# Substitutions in a nanobody against a Helicobacter pylori PBECR2 protein

Our target is the PBECR2 nuclease fold domain-containing protein from Helicobacter pylori.

Here is its sequence: GAENKENFIKHLQSKPDGKHRLAYLHLVEPTLKEPDITLIFKDKGKEVKKEHIKAFQGDPKTIYYFLVTQDNNSKLITGLRISENYLKAEIDKADIIHSFIPQARTLKE

And here is our starting nanobody, numbered sequentially along the chain: QVQLQESGGGLVQPGGSLRLSCAASGTSIRYHYLGWYRQAPGKERELVASILSEELTEYAESVEGRFTISRDNVKNTLYLQMNSLKPEDTAMYYCRDYNSESWGQGTQVTVSS

Modelled complex:
């Protein structure tokens, strides 16, 4: 809830790269609501976490924002930029992979 | 309920090594976001190391290259291997499970000659 959002921000501020992470806070909501990929991790048949990833066009590079949640997205655990290599590794580990196609009007076909 | 219990602290000479353990009960830590914090007298608790996966670990600048965070999912235990210890590493060390919002009670590390 609202308390978790405040705790999440405090958590990000506490990281060694806290200023950098806070600079990308505006990417949290789009990544939560309209991820490009959602990975679900289960332990003994029970969901432990979800990882949501969304690609954003950056200058000069694409940014992959990575958001970890728990309790059906009601609890934000952490958020940061990741590399493509890290994303590939997480996909290989996930129990369930949801891939979403953005409503992109720039792609013909 | 989730409980975290640290062990492995103690008195060690400069240059020595210790391995801290944090045994978790009441939950599996397999996919959890976990960390080690420390607090010296008169100072704020500070992040030492954190782990989300084997490929995503973070370290405070002061310990990078000397400390290694890891976990053993079979033993349900988080570790901190501390090498090349310095007097400024003296502190109470706490483990943190971000998913359960749990803290351990701490284990004292004292580095002195």
């Amino acid at each position: 809830g609202a308390e978790n959002k405040e705790n999440f921000i405090k958590h990000l501020q506490s990281k060694p790269d806290g200023k950098h992470r806070l600079a990308y806070l505006h990417l949290v909501e789009p990544t939560l609501k309209e991820p490009d990929i959602t990975l679900i991790f289960k332990d003994k048949g029970k969901e432990v976490k979800k990882e949501h990833i969304k690609a954003f066009q950056g200058d000069p590079k694409t940014i992959y924002y990575f958001l970890v949640t728990q309790d059906n997205n009601s609890k934000l655990i952490t958020g940061l930029r990741i590399s493509e290599n890290y994303l590939k590794a997480e996909i290989d580990k996930a129990d369930i992979i949801h891939s979403f196609i953005p409503q992109a009007r720039t792609l013909k076909e | 309920q989730v409980q975290l219990q640290e062990s492995g602290g103690g008195l060690v000479q400069p240059g020595g090594s210790l391995r801290l353990s944090c045994a978790a009960s009441g939950t599996s830590i397999r996919y959890h976001y976990l960390g080690w914090y420390r607090q010296a007298p008169g100072k704020e608790r500070e992040l030492v190391a954190s782990i989300l996966s084997e490929e995503l670990t973070e370290y405070a600048e002061s310990v990078e290259g000397r400390f290694t965070i890891s976990r053993d999912n079979v033993k349900n235990t988080l570790y901190l291997q501390m090498n090349s210890l310095k007097p400024e590493d003296t502190a109470m060390y706490y483990c943190r499970d971000y998913n359960s919002e749990s803290w351990g009670q701490g284990t004292q590390v004292t580095v002195s000659s």

Every structure and binding effect we discuss is a computed prediction, and none has been measured.

## Y98D

We begin in the binder's CDR3 with Y98D, replacing a tyrosine that rests against target H11. Predicted binding drops, so the starting nanobody remains our parent sequence, the best so far.

The aspartate hydrogen-bonds to H11 and forms a salt bridge with target K15. But look at what happens elsewhere: binder S50 and E58 lose their bonds to K15, and binder S53 loses its bond to target Y86. Those losses probably outweigh the gains.

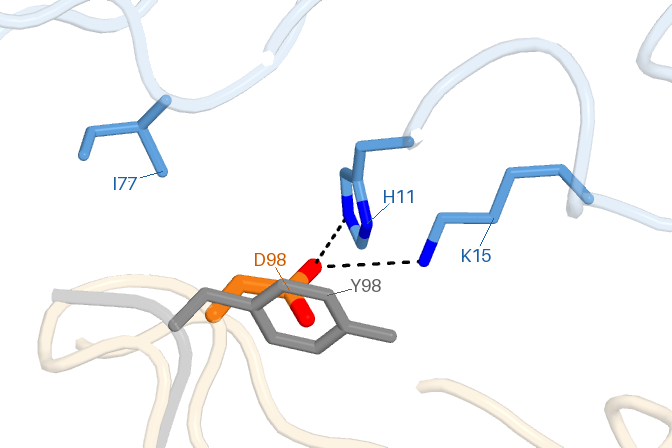
Y98D beside target H11, K15 and I77, with the old side chain gray, the new one orange and target residues blue. Each close-up shows one of several predicted models, with close polar atoms joined by dashes; the discussion ignores those that don't recur across predictions.

## Y31D

Now take Y31D, in CDR1. This tyrosine lies against target F41, V48 and K49, with a backbone hydrogen bond to K49. The variant should bind far less tightly than the parent sequence, according to the prediction.

It cannot be placed reliably on the target, so we have no new contacts to read. Presumably a charge is costly against a largely hydrophobic patch, where it must give up water.

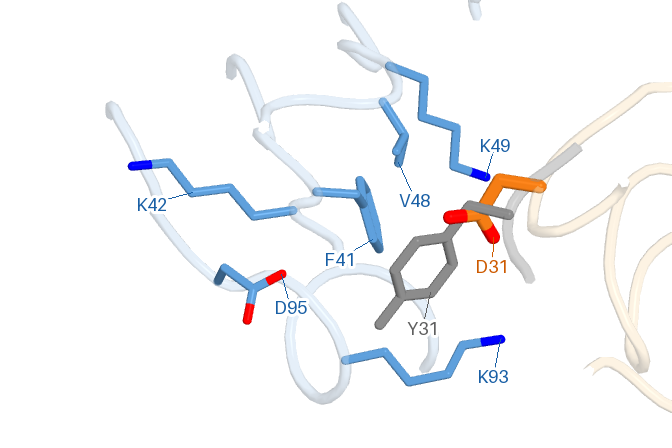
Y31D with target residues including F41, V48 and K49.

## E55D/E101D

E55D/E101D shortens two glutamates. In CDR2, E55 touches target Y86 and pairs with target K93, close to the like-charged target E90. In CDR3, E101 lies along target K75 and forms a salt bridge with it. If these substitutions go ahead, the parent sequence is expected to be roughly matched, and it stays in place.

Binder D55 still touches Y86 but loses both the attraction to K93 and the repulsion from E90, which may cancel. Binder D101 keeps its salt bridge.

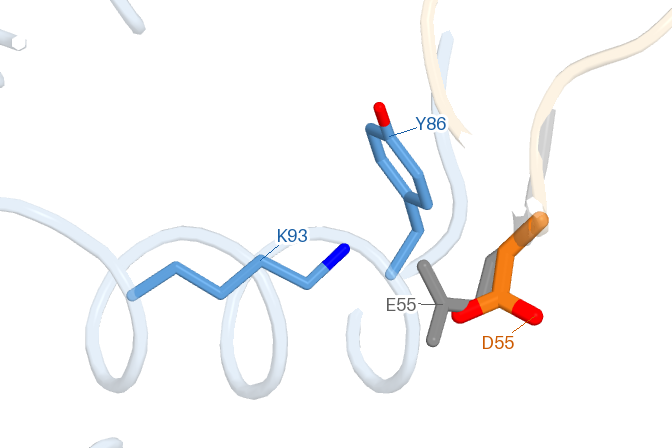
E55D beside target Y86 and K93.

## S28P

Back in CDR1, S28P replaces a serine that hydrogen-bonds to target D43. Given this substitution, modelled binding falls.

Proline still touches D43, but it has no hydrogen to donate to the carboxylate. The missing bond may explain the result, as may the constraint proline puts on the loop.

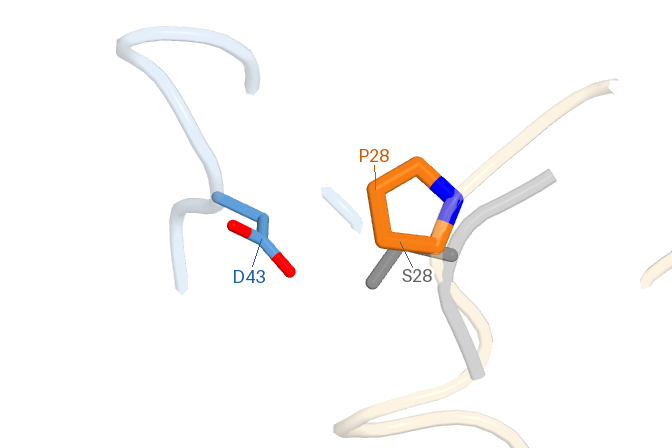
S28P next to target D43.

## E55V

With E55V we return to the CDR2 glutamate beside target Y86, E90 and K93. This design is predicted to bind much less tightly than the parent sequence.

No dependable bound arrangement emerges. It is tempting to blame the lost salt bridge, but the aspartate design loses that too and holds level. More likely, a nonpolar side chain is a poor fit among these charged neighbours.

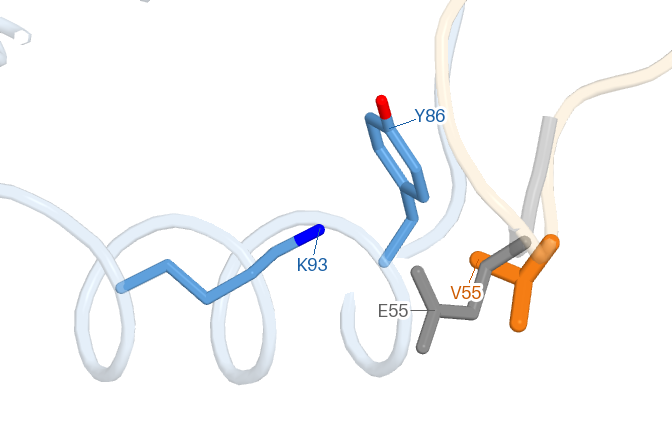
E55V with target Y86 and K93.

## Y31Q/E55Q

Y31Q/E55Q puts glutamine at two binder sites we know, one facing target F41, V48 and K49, the other target Y86 and K93. If we make both substitutions, the parent sequence remains the better predicted binder.

Binder Q31 keeps F41 and the backbone bond but no longer nestles against V48 or K49, while binder Q55 keeps only Y86. Binder R30 gains a hydrogen bond to the backbone of target K42. Thinner packing at position 31 is a plausible cause, though we cannot separate the substitutions.

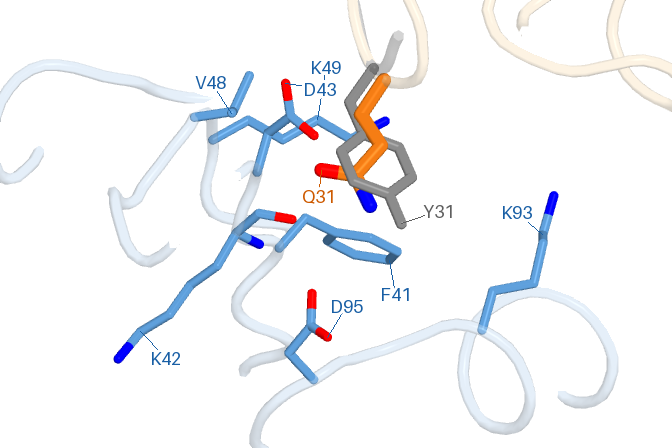
Y31Q among target residues including F41, K42, V48 and K49.

## Y31V/S53D

Next is Y31V/S53D, changing the tyrosine on the target's F41 patch and a CDR2 serine that hydrogen-bonds to target Y86. With this pair, computed binding drops.

Binder V31 retains F41, V48 and the backbone bond, but loses its packing against K49. Binder D53 keeps the bond to Y86 and takes over from binder E55 both the salt bridge to target K93 and the closeness to target E90. So the charge pair merely moves, perhaps leaving nothing to offset the smaller side chain at 31.

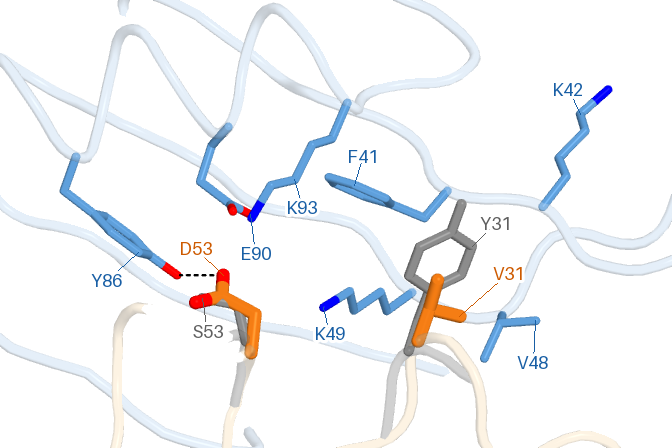
Y31V/S53D with target residues including F41, V48, Y86, E90 and K93.

## E55T/E58D

E55T/E58D sits wholly in CDR2. Binder E55 pairs with target K93, and binder E58 with target K15 and R21, near target D17. We expect this variant to bind about as well as the parent sequence, which we keep.

The threonine only grazes target Y86, and the aspartate keeps R21 but loses K15, so those lost salt bridges appear dispensable here. Notice that threonine is shaped like valine. Its hydroxyl may be why it is tolerated, although the accompanying substitution clouds the comparison.

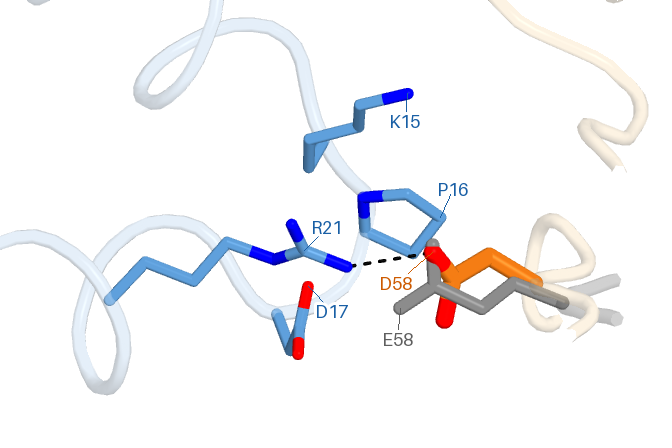
E58D near target K15, P16, D17 and R21.

## S50D

Staying in CDR2, S50D replaces a serine that hydrogen-bonds to target K15. If it goes ahead, the parent sequence is predicted to be outperformed, so we carry S50D forward.

The hydrogen bond becomes a salt bridge. A carboxylate where the serine already meets the lysine probably adds enough attraction to cover the loss of a hydrogen bond between binder N99 and target Q70.

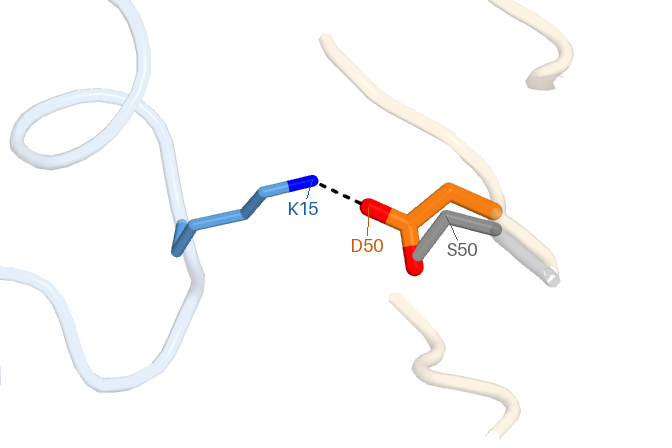
S50D facing target K15.

## L52D/L56N

On that new parent, L52D/L56N changes two CDR2 leucines. L52 sits against target F66, V68 and T78, and L56 against target L80 and Y86. Predicted binding drops sharply.

The modelled complex is too uncertain to interpret. Both leucines cover largely nonpolar surface, which short polar side chains would probably cover poorly, but we cannot say which substitution matters more.

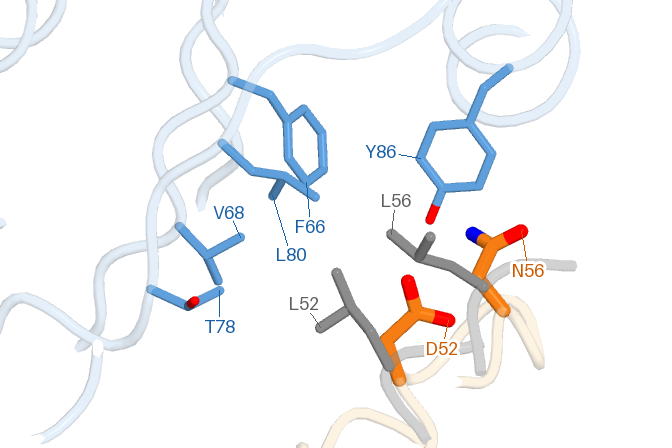
L52D/L56N laid onto the parent's pose, with target F66, V68, T78, L80 and Y86.

## S53G/L56K

S53G/L56K alters the binder serine bonded to target Y86 and the leucine touching target L80 and Y86. This design is expected to bind far more weakly than the parent sequence.

Again we have no trustworthy placement. Glycine removes a hydroxyl and loosens the loop, while lysine brings charge to a hydrophobic spot. Either could be responsible.

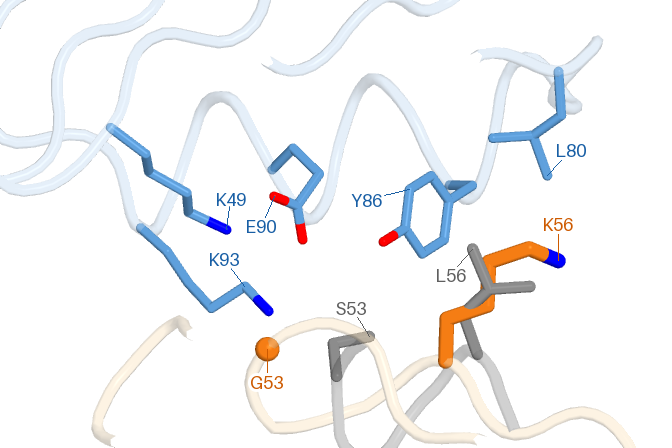
S53G/L56K with target K49, L80, Y86, E90 and K93.

## Y31L/N99Q

Now consider Y31L/N99Q. Binder Y31 covers target F41, V48 and K49, while N99, in CDR3, makes backbone hydrogen bonds to target Q70 and K75. With both substitutions made, the parent sequence is surpassed in predicted binding, and this design takes its place.

The leucine holds F41, V48 and the backbone bond to K49, and the glutamine settles against target Q70 and I77. Elsewhere, binder S53 gains packing against target Y86, binder S28 and R30 give up contacts with target D43, and binder L56 leaves target L80. Leucine may preserve the hydrophobic fit while glutamine extends the contact, but the credit belongs to the pair.

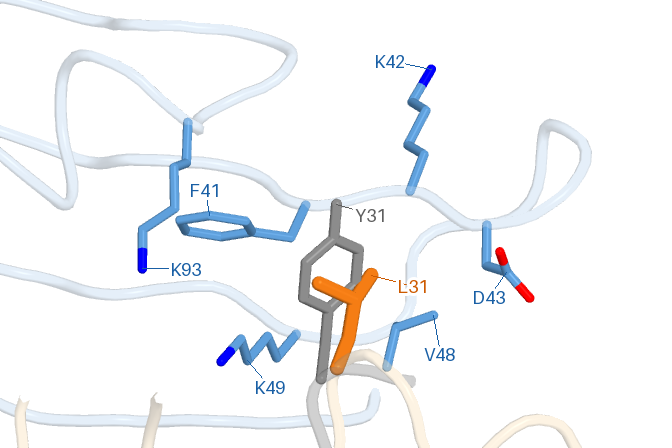
Y31L among target residues including F41, D43, V48 and K49.

## Y33E

Y33E changes a CDR1 tyrosine that touches target H11, I77 and T78 and hydrogen-bonds to target K15. Computed binding rises, and Y33E joins the parent sequence.

The glutamate forms a salt bridge with K15, hydrogen-bonds to H11 and still touches T78. Binder Y98 loses a hydrogen bond to K15, but binder L31, L52 and L56 pick up target K49, T78 and L80, respectively. Charge pairing and closer seating of the leucines may both contribute.

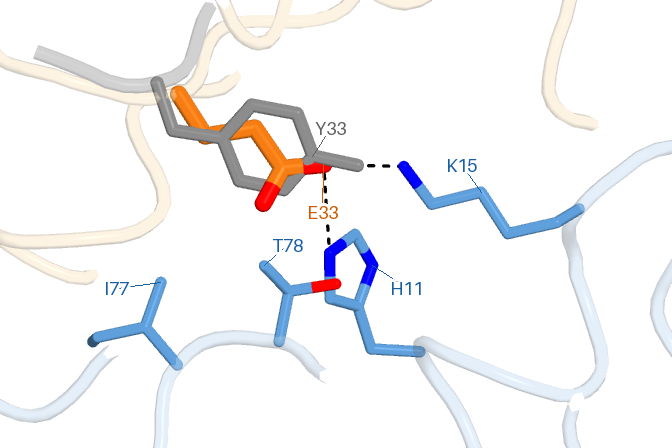
Y33E beside target H11, K15, I77 and T78.

## Y59F

Y59F removes the hydroxyl from a CDR2 tyrosine that just brushes target P16. The variant should, by prediction, bind about as well as the parent sequence, so we retain the tyrosine.

Phenylalanine makes the same glancing contact, suggesting that the hydroxyl does little at this edge of the interface.

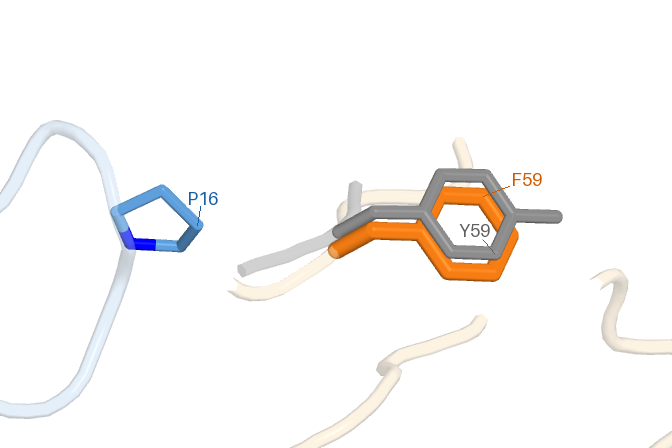
Y59F near target P16.

## Y98N

Y98N revisits the CDR3 tyrosine leaning on target H11. If we make it, the parent sequence is about equalled in modelled binding, and stays unchanged.

Asparagine keeps touching H11 and hydrogen-bonds to it and to the backbone of target I77. Against that, binder E58, Q99 and E101 lose contacts with target K15, Q70 and K75, respectively, so gains and losses may balance. The ring seems optional here, though our earlier aspartate result comes from a different parent.

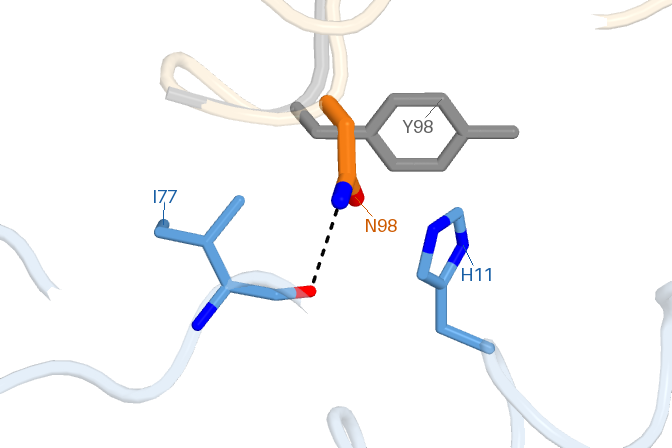
Y98N with target H11 and I77.

## L52S

L52S replaces the CDR2 leucine that now rests against target T78. Given this substitution, predicted binding falls steeply.

No reliable complex is found, and the leucine's modest contact hardly explains so large an effect. Its hydrophobic bulk may fill space at the interface or support the loop, which would also fit the L52D/L56N result.

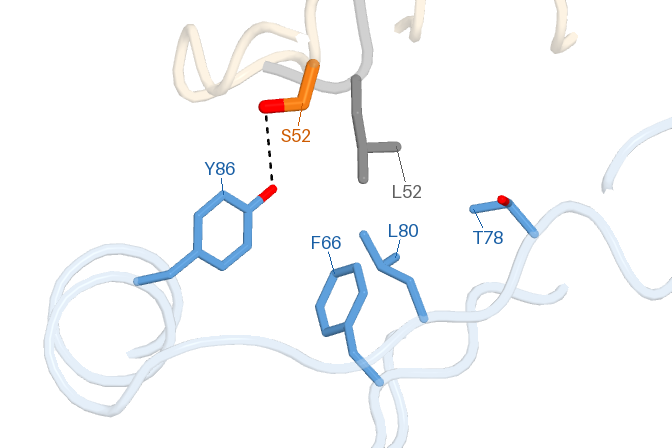
L52S with target F66, T78, L80 and Y86.

## Y31L/Y33E/S50D/N99Q

Our best design overall carries Y31L/Y33E/S50D/N99Q. It is predicted to bind far better than the starting nanobody, with a confidently modelled interface.

Here is its sequence: QVQLQESGGGLVQPGGSLRLSCAASGTSIRLHELGWYRQAPGKERELVADILSEELTEYAESVEGRFTISRDNVKNTLYLQMNSLKPEDTAMYYCRDYQSESWGQGTQVTVSS

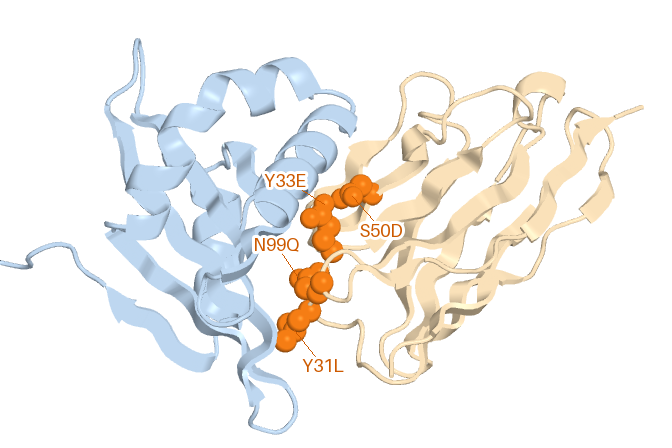
The whole final complex, with the target pale blue, the binder pale orange and side chains that differ from the start as orange spheres.

So what does this target want from a binder? The predictions favor acidic side chains around target K15, specifically glutamate at binder position 33 and aspartate at 50, with an acid at 58 reaching target R21. They also favor leucines at binder positions 31, 52 and 56, covering target F41 and V48, T78, and L80 and Y86, respectively. Support for leucine at 31 comes jointly with glutamine at 99, and position 56 is tested only in pairs.

The predictions leave more freedom at binder position 55, where aspartate and threonine are tolerated in paired designs, and accept phenylalanine at 59, asparagine at 98 and either acid at 101. They argue against aspartate at 31, small polar residues at 52, valine at 55 and proline at 28. And remember Y98D: even at target K15, the predictions do not favor a new salt bridge that costs too much of the surrounding network.